Client: The target is a chemotaxis phosphatase CheX-like domain-containing protein from Desulfobulbaceae.

Target sequence: MDEQFRQMIYDTFSEVFETMFFTFLEPIDELPGAAAFSGDDDYIQANIAYHGPESGSFTLCLPRRLARNITMNFLGVDEGEVSEAQMLDTAKETANMAVGSLLGRVDPGGEARLHIPEAHLLDEFSVRELLEQPGVLLFNTDFGSLWVVFSK

Starting binder: MLSREEMKKIIEEAIEEAKEKGNNLIVYLLEKLKEKLENAPIEEVQEAFQEVFRRVYMMEVLRGYSYREYR

Folding the sequences together gives this model.
Amino acid sequence: MDEQFRQMIYDTFSEVFETMFFTFLEPIDELPGAAAFSGDDDYIQANIAYHGPESGSFTLCLPRRLARNITMNFLGVDEGEVSEAQMLDTAKETANMAVGSLLGRVDPGGEARLHIPEAHLLDEFSVRELLEQPGVLLFNTDFGSLWVVFSK
Amino acid sequence: MLSREEMKKIIEEAIEEAKEKGNNLIVYLLEKLKEKLENAPIEEVQEAFQEVFRRVYMMEVLRGYSYREYR
Repeated sequence: MDEQFRQMIYDTFSEVFETMFFTFLEPIDELPGAAAFSGDDDYIQANIAYHGPESGSFTLCLPRRLARNITMNFLGVDEGEVSEAQMLDTAKETANMAVGSLLGRVDPGGEARLHIPEAHLLDEFSVRELLEQPGVLLFNTDFGSLWVVFSK
Repeated sequence: MLSREEMKKIIEEAIEEAKEKGNNLIVYLLEKLKEKLENAPIEEVQEAFQEVFRRVYMMEVLRGYSYREYR
């Protein structure tokens, strides 16, 4: 992945999380080994694809703690009021906003078309498999690690 | 400063738009705001209205591309 594009992803995702969810993302340039992660949270996966002059897809993996917190912030509700369906919807809208905003930067002509995102709970989450993905980006947050995988 | 009646019209139009786009989070926010419009003092309603529509507006700005194909 091109370094300029990687930096655009970092900047775009950070802007969305800070603006919409009041959540700081710390990009991690040097990926740690799998042993650095305890792996004790459940994850939500959101997927979104686009097509146009170039095509691609993004996978976002959010720990449940992060998904709950950003849902609380967006809806203005208490932790106990957040449903699983709302966390899934929030993950989908996060994908929409982040990738849509990224496309606005890289495709100013507006030729790219964004598909409808989907999201689901992950039964098992493999840090080792994610660290091996060539398009993986990692962010630290106060509520766990956000994983973003770009694929062409 | 918007009246209750002006806010109601804006909220109802925004709800219909959000439903057409399939944005369940925005529908939820706006339905809660509509309920507050009916049941709370005007000062609380105006504060909630401003905050909810700030979120809706910012989501639209950030999603700019995402609605071109899926309406």

Consultant: All structures and binding effects here are computed rather than measured.

Client: The first variant swaps binder Leu62 to Trp and Ser66 to Tyr. Leu62, in the third helix, packs against target Val16, Met20 and Met97, while loop residue Ser66 has no steady contact. Is this worse than the starting design, our reference?

Consultant: No, it is predicted to be equivalent, so the reference stays. Trp62 also reaches target Glu15 and Thr19, and Tyr66 meets Leu114, but binder Arg63 loses target Met97. More contact need not bring a net gain.

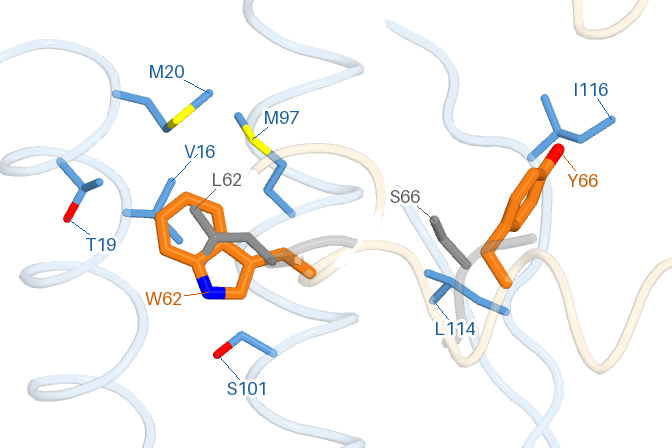
Leu62 to Trp and Ser66 to Tyr near target Met20, Met97 and Leu114, with old side chains gray, new ones orange and target residues blue. These views use one predicted model apiece and draw its polar contacts as dashes; a bond that most other predictions lack is treated as absent in the text.

Client: Does Tyr70 to Asp improve binding? This loop residue near the binder's end has no steady target contact.

Consultant: No, predicted binding stays about the same. Asp70 finds no lasting partner either, which probably explains the indifference.

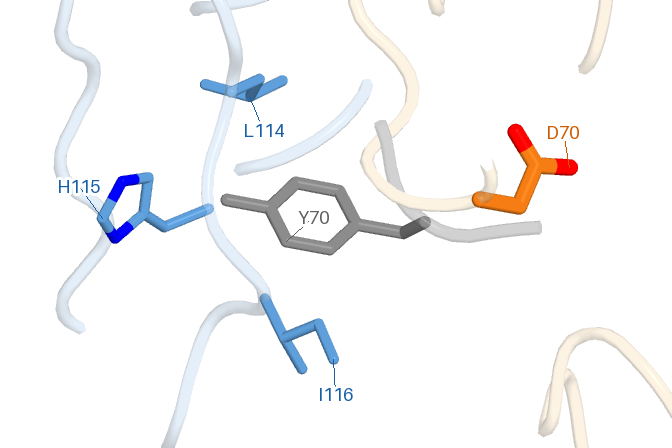
Tyr70 to Asp beside target Leu114, His115 and Ile116.

Client: How would you classify Arg55 to Tyr with Glu69 to Gly? Arg55, in the third helix, lies against target Phe74 and hydrogen-bonds to its backbone. Glu69 is an unengaged loop residue.

Consultant: Affinity-reducing, by prediction. Tyr55 only grazes target Met20, Asn73 and Phe74, and Gly69 brushes Arg113. Binder Asn24 gains a hydrogen bond to target Asp89, but binder Ile26 leaves Phe74. Looser packing around that ring may be the cost, though neither swap is isolated.

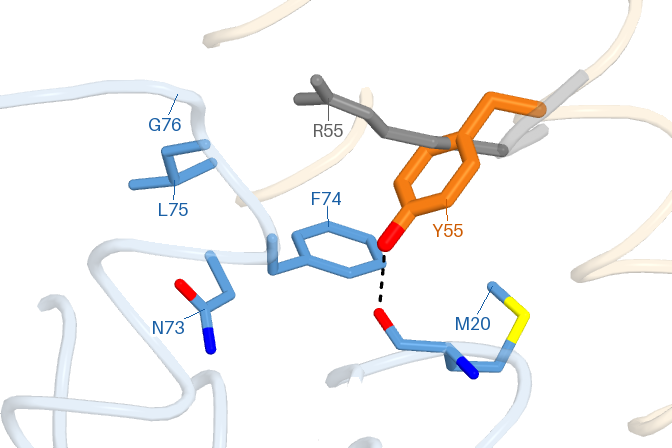
Arg55 to Tyr near target Met20, Asn73 and Phe74.

Client: Leu29, in the binder's second helix, rests on target Phe74 and Leu75. Is Leu29 to Asp worse than the reference?

Consultant: Yes, it is predicted to be far worse. Asp29 hardly reaches Phe74 and loses Leu75. A short, charged side chain is likely a poor cover for this greasy patch, since a carboxylate is costly to take out of water.

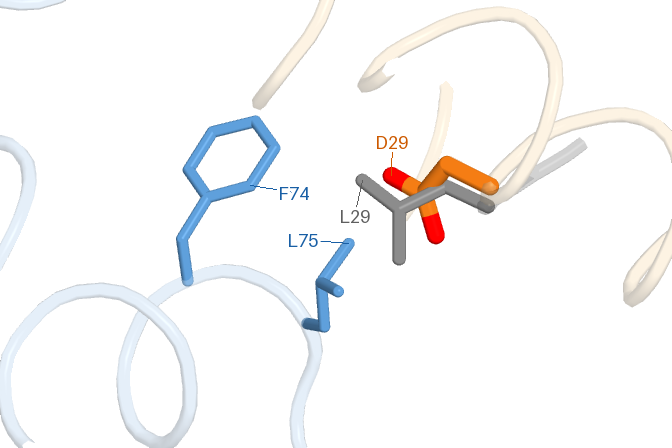
Leu29 to Asp beside target Phe74 and Leu75.

Client: Does Leu25 to Val help? Leu25, also in the second helix, touches target Phe74, Leu75, Gln86, Asp89, Thr90 and Glu93.

Consultant: No, predicted binding is far worse. The complex cannot be placed reliably, so there are no new contacts to read. Valine is hydrophobic too, but shorter and branched near the backbone, which suggests that leucine's particular shape matters.

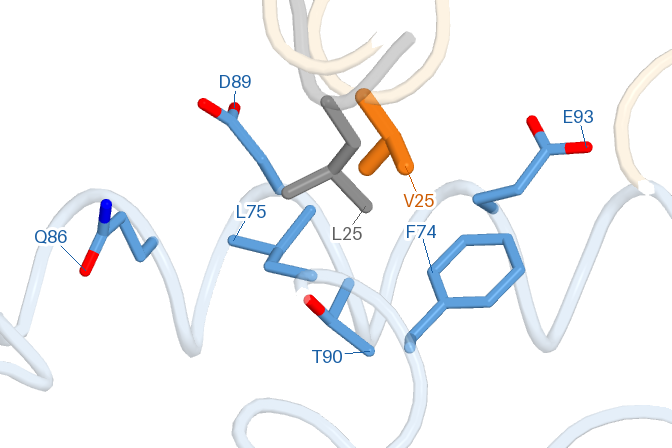
Leu25 to Val amid target Phe74, Leu75, Thr90 and Glu93.

Client: Classify Ile26 to Val with Leu29 to Gly. Both sit in the second helix against target Phe74, and Leu29 also meets Leu75.

Consultant: The pair is predicted to reduce affinity. Val26 has no steady contact and Gly29 only skims Leu75. Binder Arg63 also loses its packing, although Tyr28 and Arg54 pick up contacts. Trimming both side chains probably uncovers the hydrophobic patch, and glycine may weaken the helix.

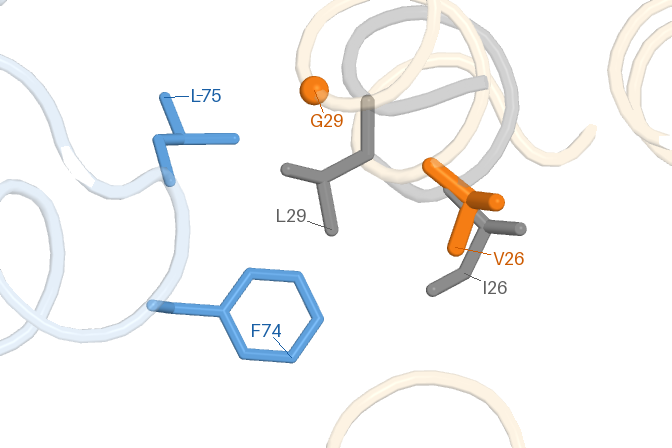
Ile26 to Val and Leu29 to Gly beside target Phe74 and Leu75.

Client: Is Met58 to Glu with Tyr70 to Arg worse than the reference? Met58, in the third helix, leans on target Met20, and Tyr70 is free of steady contacts.

Consultant: No, the two designs are computed to be equivalent. Glu58 still packs on Met20, and Arg70 just grazes target Ile116. Perhaps glutamate's carbon stem supplies the contact while its charge stays in water.

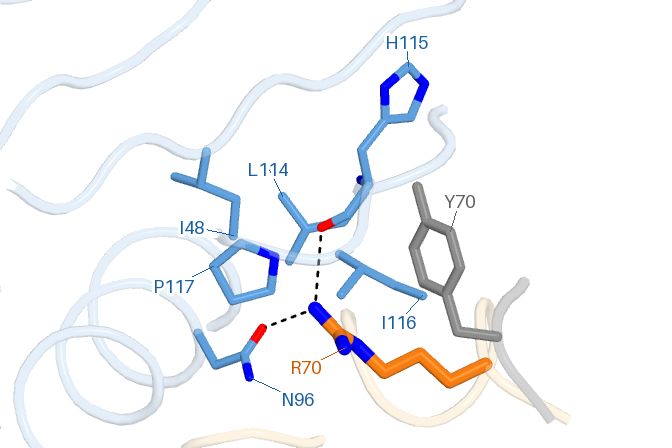
Tyr70 to Arg near target Leu114, His115 and Ile116.

Client: Do Leu25 to Trp and Leu29 to Tyr make for better binding? Both leucines cover target Phe74 and Leu75, with Leu25 extending to the helix bearing Glu93.

Consultant: No, the variant is expected to bind far worse, and no dependable binding arrangement emerges. The rings may be too bulky for the space the leucines occupy, but their effects cannot be separated.

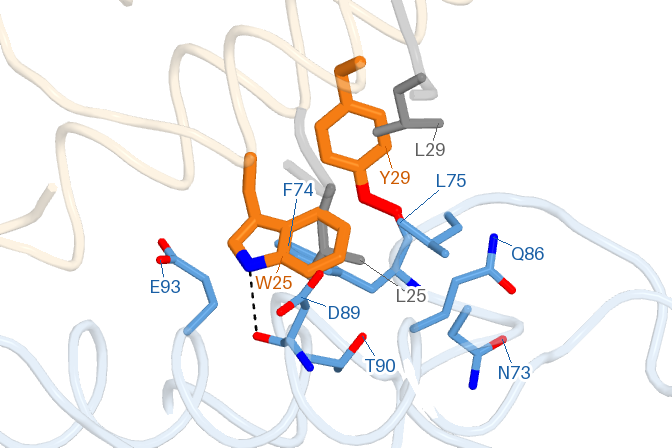
Leu25 to Trp and Leu29 to Tyr near target Phe74, Leu75 and Glu93.

Client: Where would you class Arg55 to Val with Met59 to Glu? Arg55 hydrogen-bonds to target Phe74, and Met59, one turn along, touches Phe74, Glu93 and Met97.

Consultant: Neutral, in the prediction. Val55 packs on Phe74 without the hydrogen bond. Glu59 keeps Glu93 and Met97 but puts like charges together, and binder Arg63 loses its salt bridge to Glu93. Binder Asn24 gains a hydrogen bond to target Asp89, yet the contacts don't really explain why so much is tolerated.

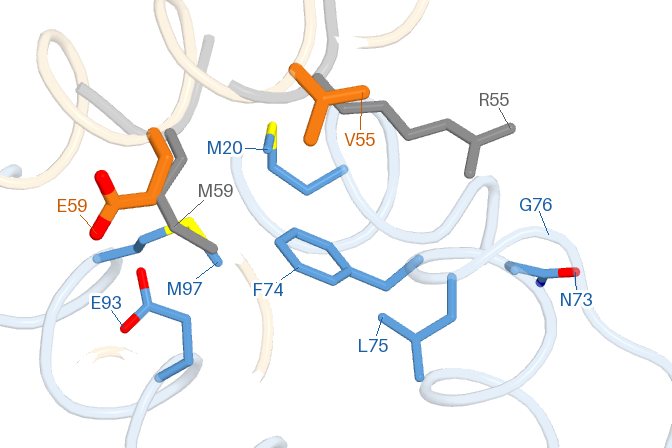
Arg55 to Val and Met59 to Glu near target Phe74, Glu93 and Met97.

Client: Leu62 packs against target Val16, Met20 and Met97, and forms a backbone hydrogen bond with Ser101. Is Leu62 to Phe, on its own, worse than the reference?

Consultant: No, it is predicted to be better, and it becomes the reference. Phe62 keeps those contacts and adds target Glu15 and Thr19, though binder Arg55 stops packing on Phe74. A flat ring plausibly fills this methionine-lined site more fully. Tryptophan reached the same residues without a gain, so exact fit may matter, although it came with a second swap.

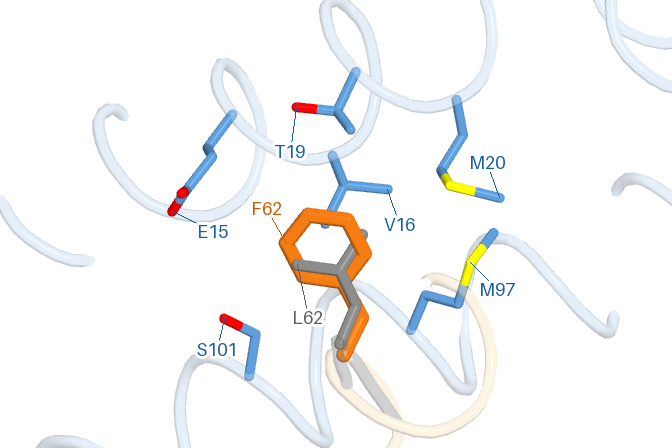
Leu62 to Phe among target Glu15, Val16, Thr19, Met20 and Met97.

Client: Do Met58 to Leu and Glu69 to Asn improve on that? Met58 touches target Met20, and Glu69 has no steady partner.

Consultant: Yes, predicted binding goes up, and both swaps join the reference. Leu58 keeps Met20, while Asn69 only brushes target Arg113. The contacts change too little to explain the gain or to credit either swap.

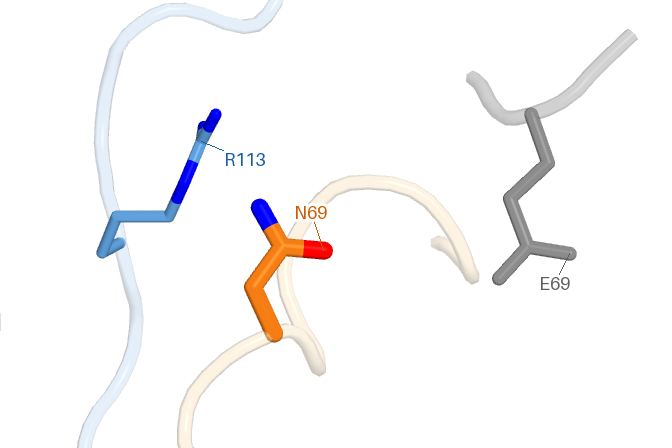
Glu69 to Asn near target Arg113, with the old binder overlaid on the new pose.

Client: Classify Leu29 to Tyr with Leu58 to Ile. Leu29 lies on target Phe74 and Leu75, and Leu58 on Met20.

Consultant: Strongly affinity-reducing, as modelled. Both new residues keep those partners, and binder Arg55 and Met59 gain target Met20. However, binder Ile26 loses Phe74 and Tyr28 loses target Val77. The larger ring may nudge the second helix out of place, though Ile58 could share the blame.

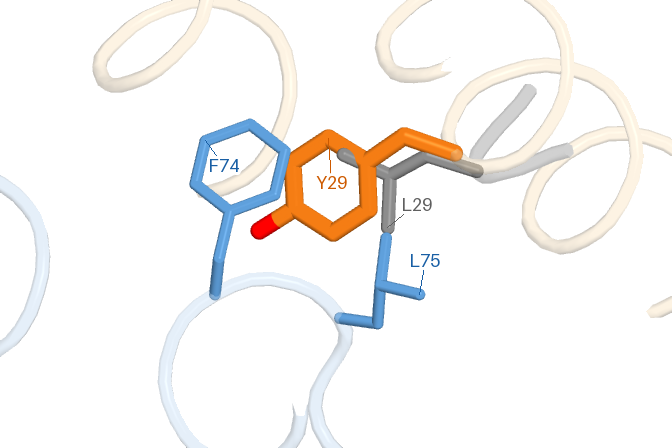
Leu29 to Tyr against target Phe74 and Leu75.

Client: Is Met59 to Val with Glu60 to Lys worse than the reference? Met59 contacts target Phe74, Glu93 and Met97, while its helix neighbor Glu60 has no steady contact.

Consultant: No, it is predicted to be better, and both swaps are carried forward. Val59 keeps Phe74 and Met97 but leaves Glu93, which now hydrogen-bonds with binder Asn23. Binder Tyr28 trades target Val77 for Gln86, and Tyr65 gains target Leu103. Lys60 stays unengaged. The smaller valine may let the binder settle differently, or lysine's charge may suit the acidic target.

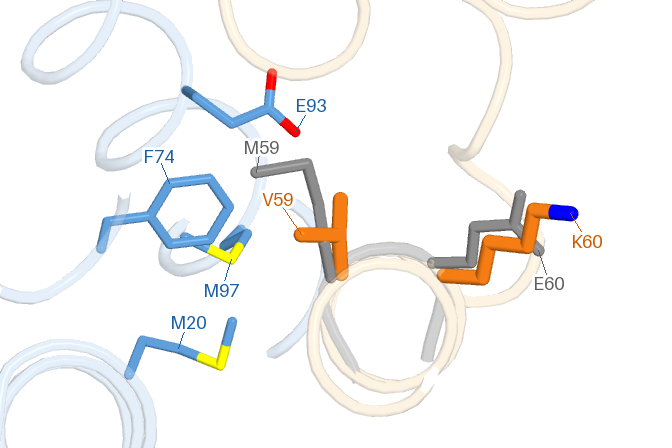
Met59 to Val and Glu60 to Lys near target Phe74, Glu93 and Met97.

Client: Does Tyr65 to Asn strengthen binding? This loop tyrosine packs on target Leu103, Asp107 and Gly110, and hydrogen-bonds to the first two.

Consultant: No, computed binding stays about the same, and the reference keeps Tyr65. Asn65 retains only Gly110. The lost hydrogen bonds may be worth little because water can replace them.

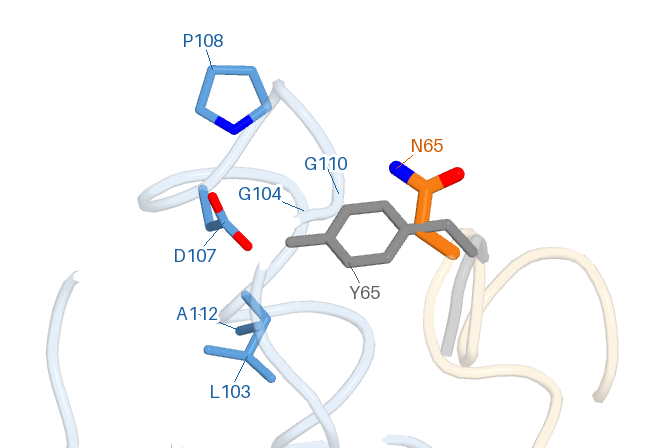
Tyr65 to Asn near target Leu103, Asp107 and Gly110.

Client: How do you classify Leu25 to Ala with Arg55 to Thr? Leu25 now touches target Phe74, Leu75, Thr90 and Glu93, and Arg55 both packs on and hydrogen-bonds to Phe74.

Consultant: Affinity-reducing, according to the prediction. Ala25 touches just Phe74 and Asp89, and Thr55 packs without the hydrogen bond. Binder Ile26 and Leu29 both lose Phe74, despite new contacts elsewhere. Leu25's loss is the likelier cause, since an earlier variant tolerated valine at 55. Still, the drop is milder than with Val25, so size alone is not the explanation.

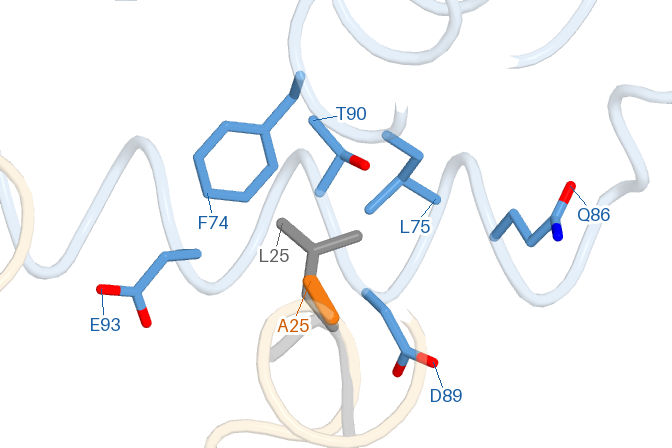
Leu25 to Ala amid target Phe74, Leu75, Asp89 and Glu93.

Client: Is Leu25 to Tyr, at that same spot against target Phe74 and Leu75, worse than the reference?

Consultant: Yes, far worse by prediction. The binder shifts, and Tyr25 hydrogen-bonds to target Glu93 while packing toward Asn96, Ile116 and Pro117. Binder Asn23, Ile26 and Tyr28 all lose contacts. The ring apparently cannot fit leucine's place, and its new hydrogen bond does not compensate.

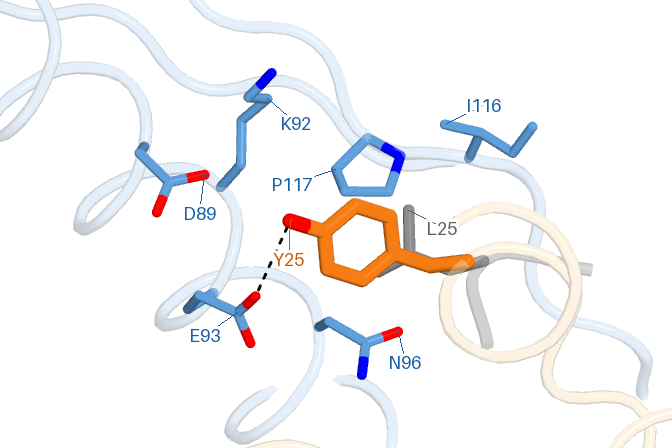
Leu25 to Tyr near target Glu93, Asn96, Ile116 and Pro117, with the old binder overlaid on the new pose.

Client: Which design comes out best overall?

Consultant: The one carrying Met58 to Leu, Met59 to Val, Glu60 to Lys, Leu62 to Phe and Glu69 to Asn. It is predicted to bind far better than the start, with a confidently modelled interface.

Final binder: MLSREEMKKIIEEAIEEAKEKGNNLIVYLLEKLKEKLENAPIEEVQEAFQEVFRRVYLVKVFRGYSYRNYR

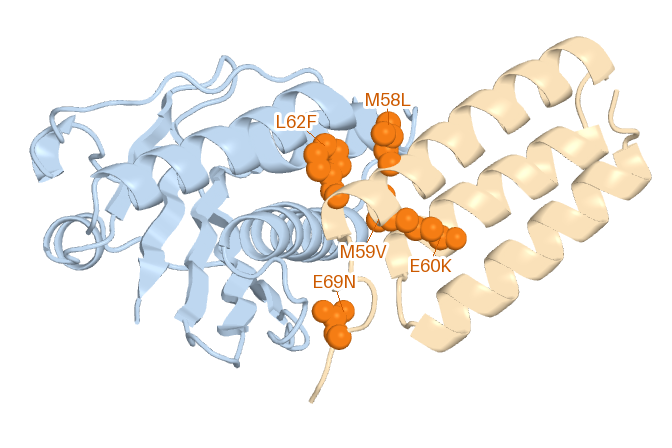
The whole final complex, with the target pale blue, the binder pale orange and the side chains that differ from the start as orange spheres.

Client: So what does this target want from a binder?

Consultant: The predictions favor well-fitted hydrophobic side chains on two patches. At target Phe74 and Leu75, they favor binder Leu25 and Leu29, supported by Ile26. Every variant that changed either leucine lost ground. At target Val16, Met20 and Met97, they favor Phe62, the only swap to help on its own. Leu58 and Val59 suit the nearby surface, though each arrived with a partner and both positions tolerated glutamate in paired swaps.

Polar contacts surround these patches in the final model. Binder Asn23 and Arg63 engage target Glu93, Asn69 hydrogen-bonds to target Asn96 and His115, and Tyr70 pairs with the backbone of Leu114 and Ile116. Such contacts look more negotiable, as variants losing the Arg63 salt bridge or Tyr65's hydrogen bonds held level. Above all, the predictions favor avoiding smaller or aromatic residues at 25 and 29, and a negative charge at 29.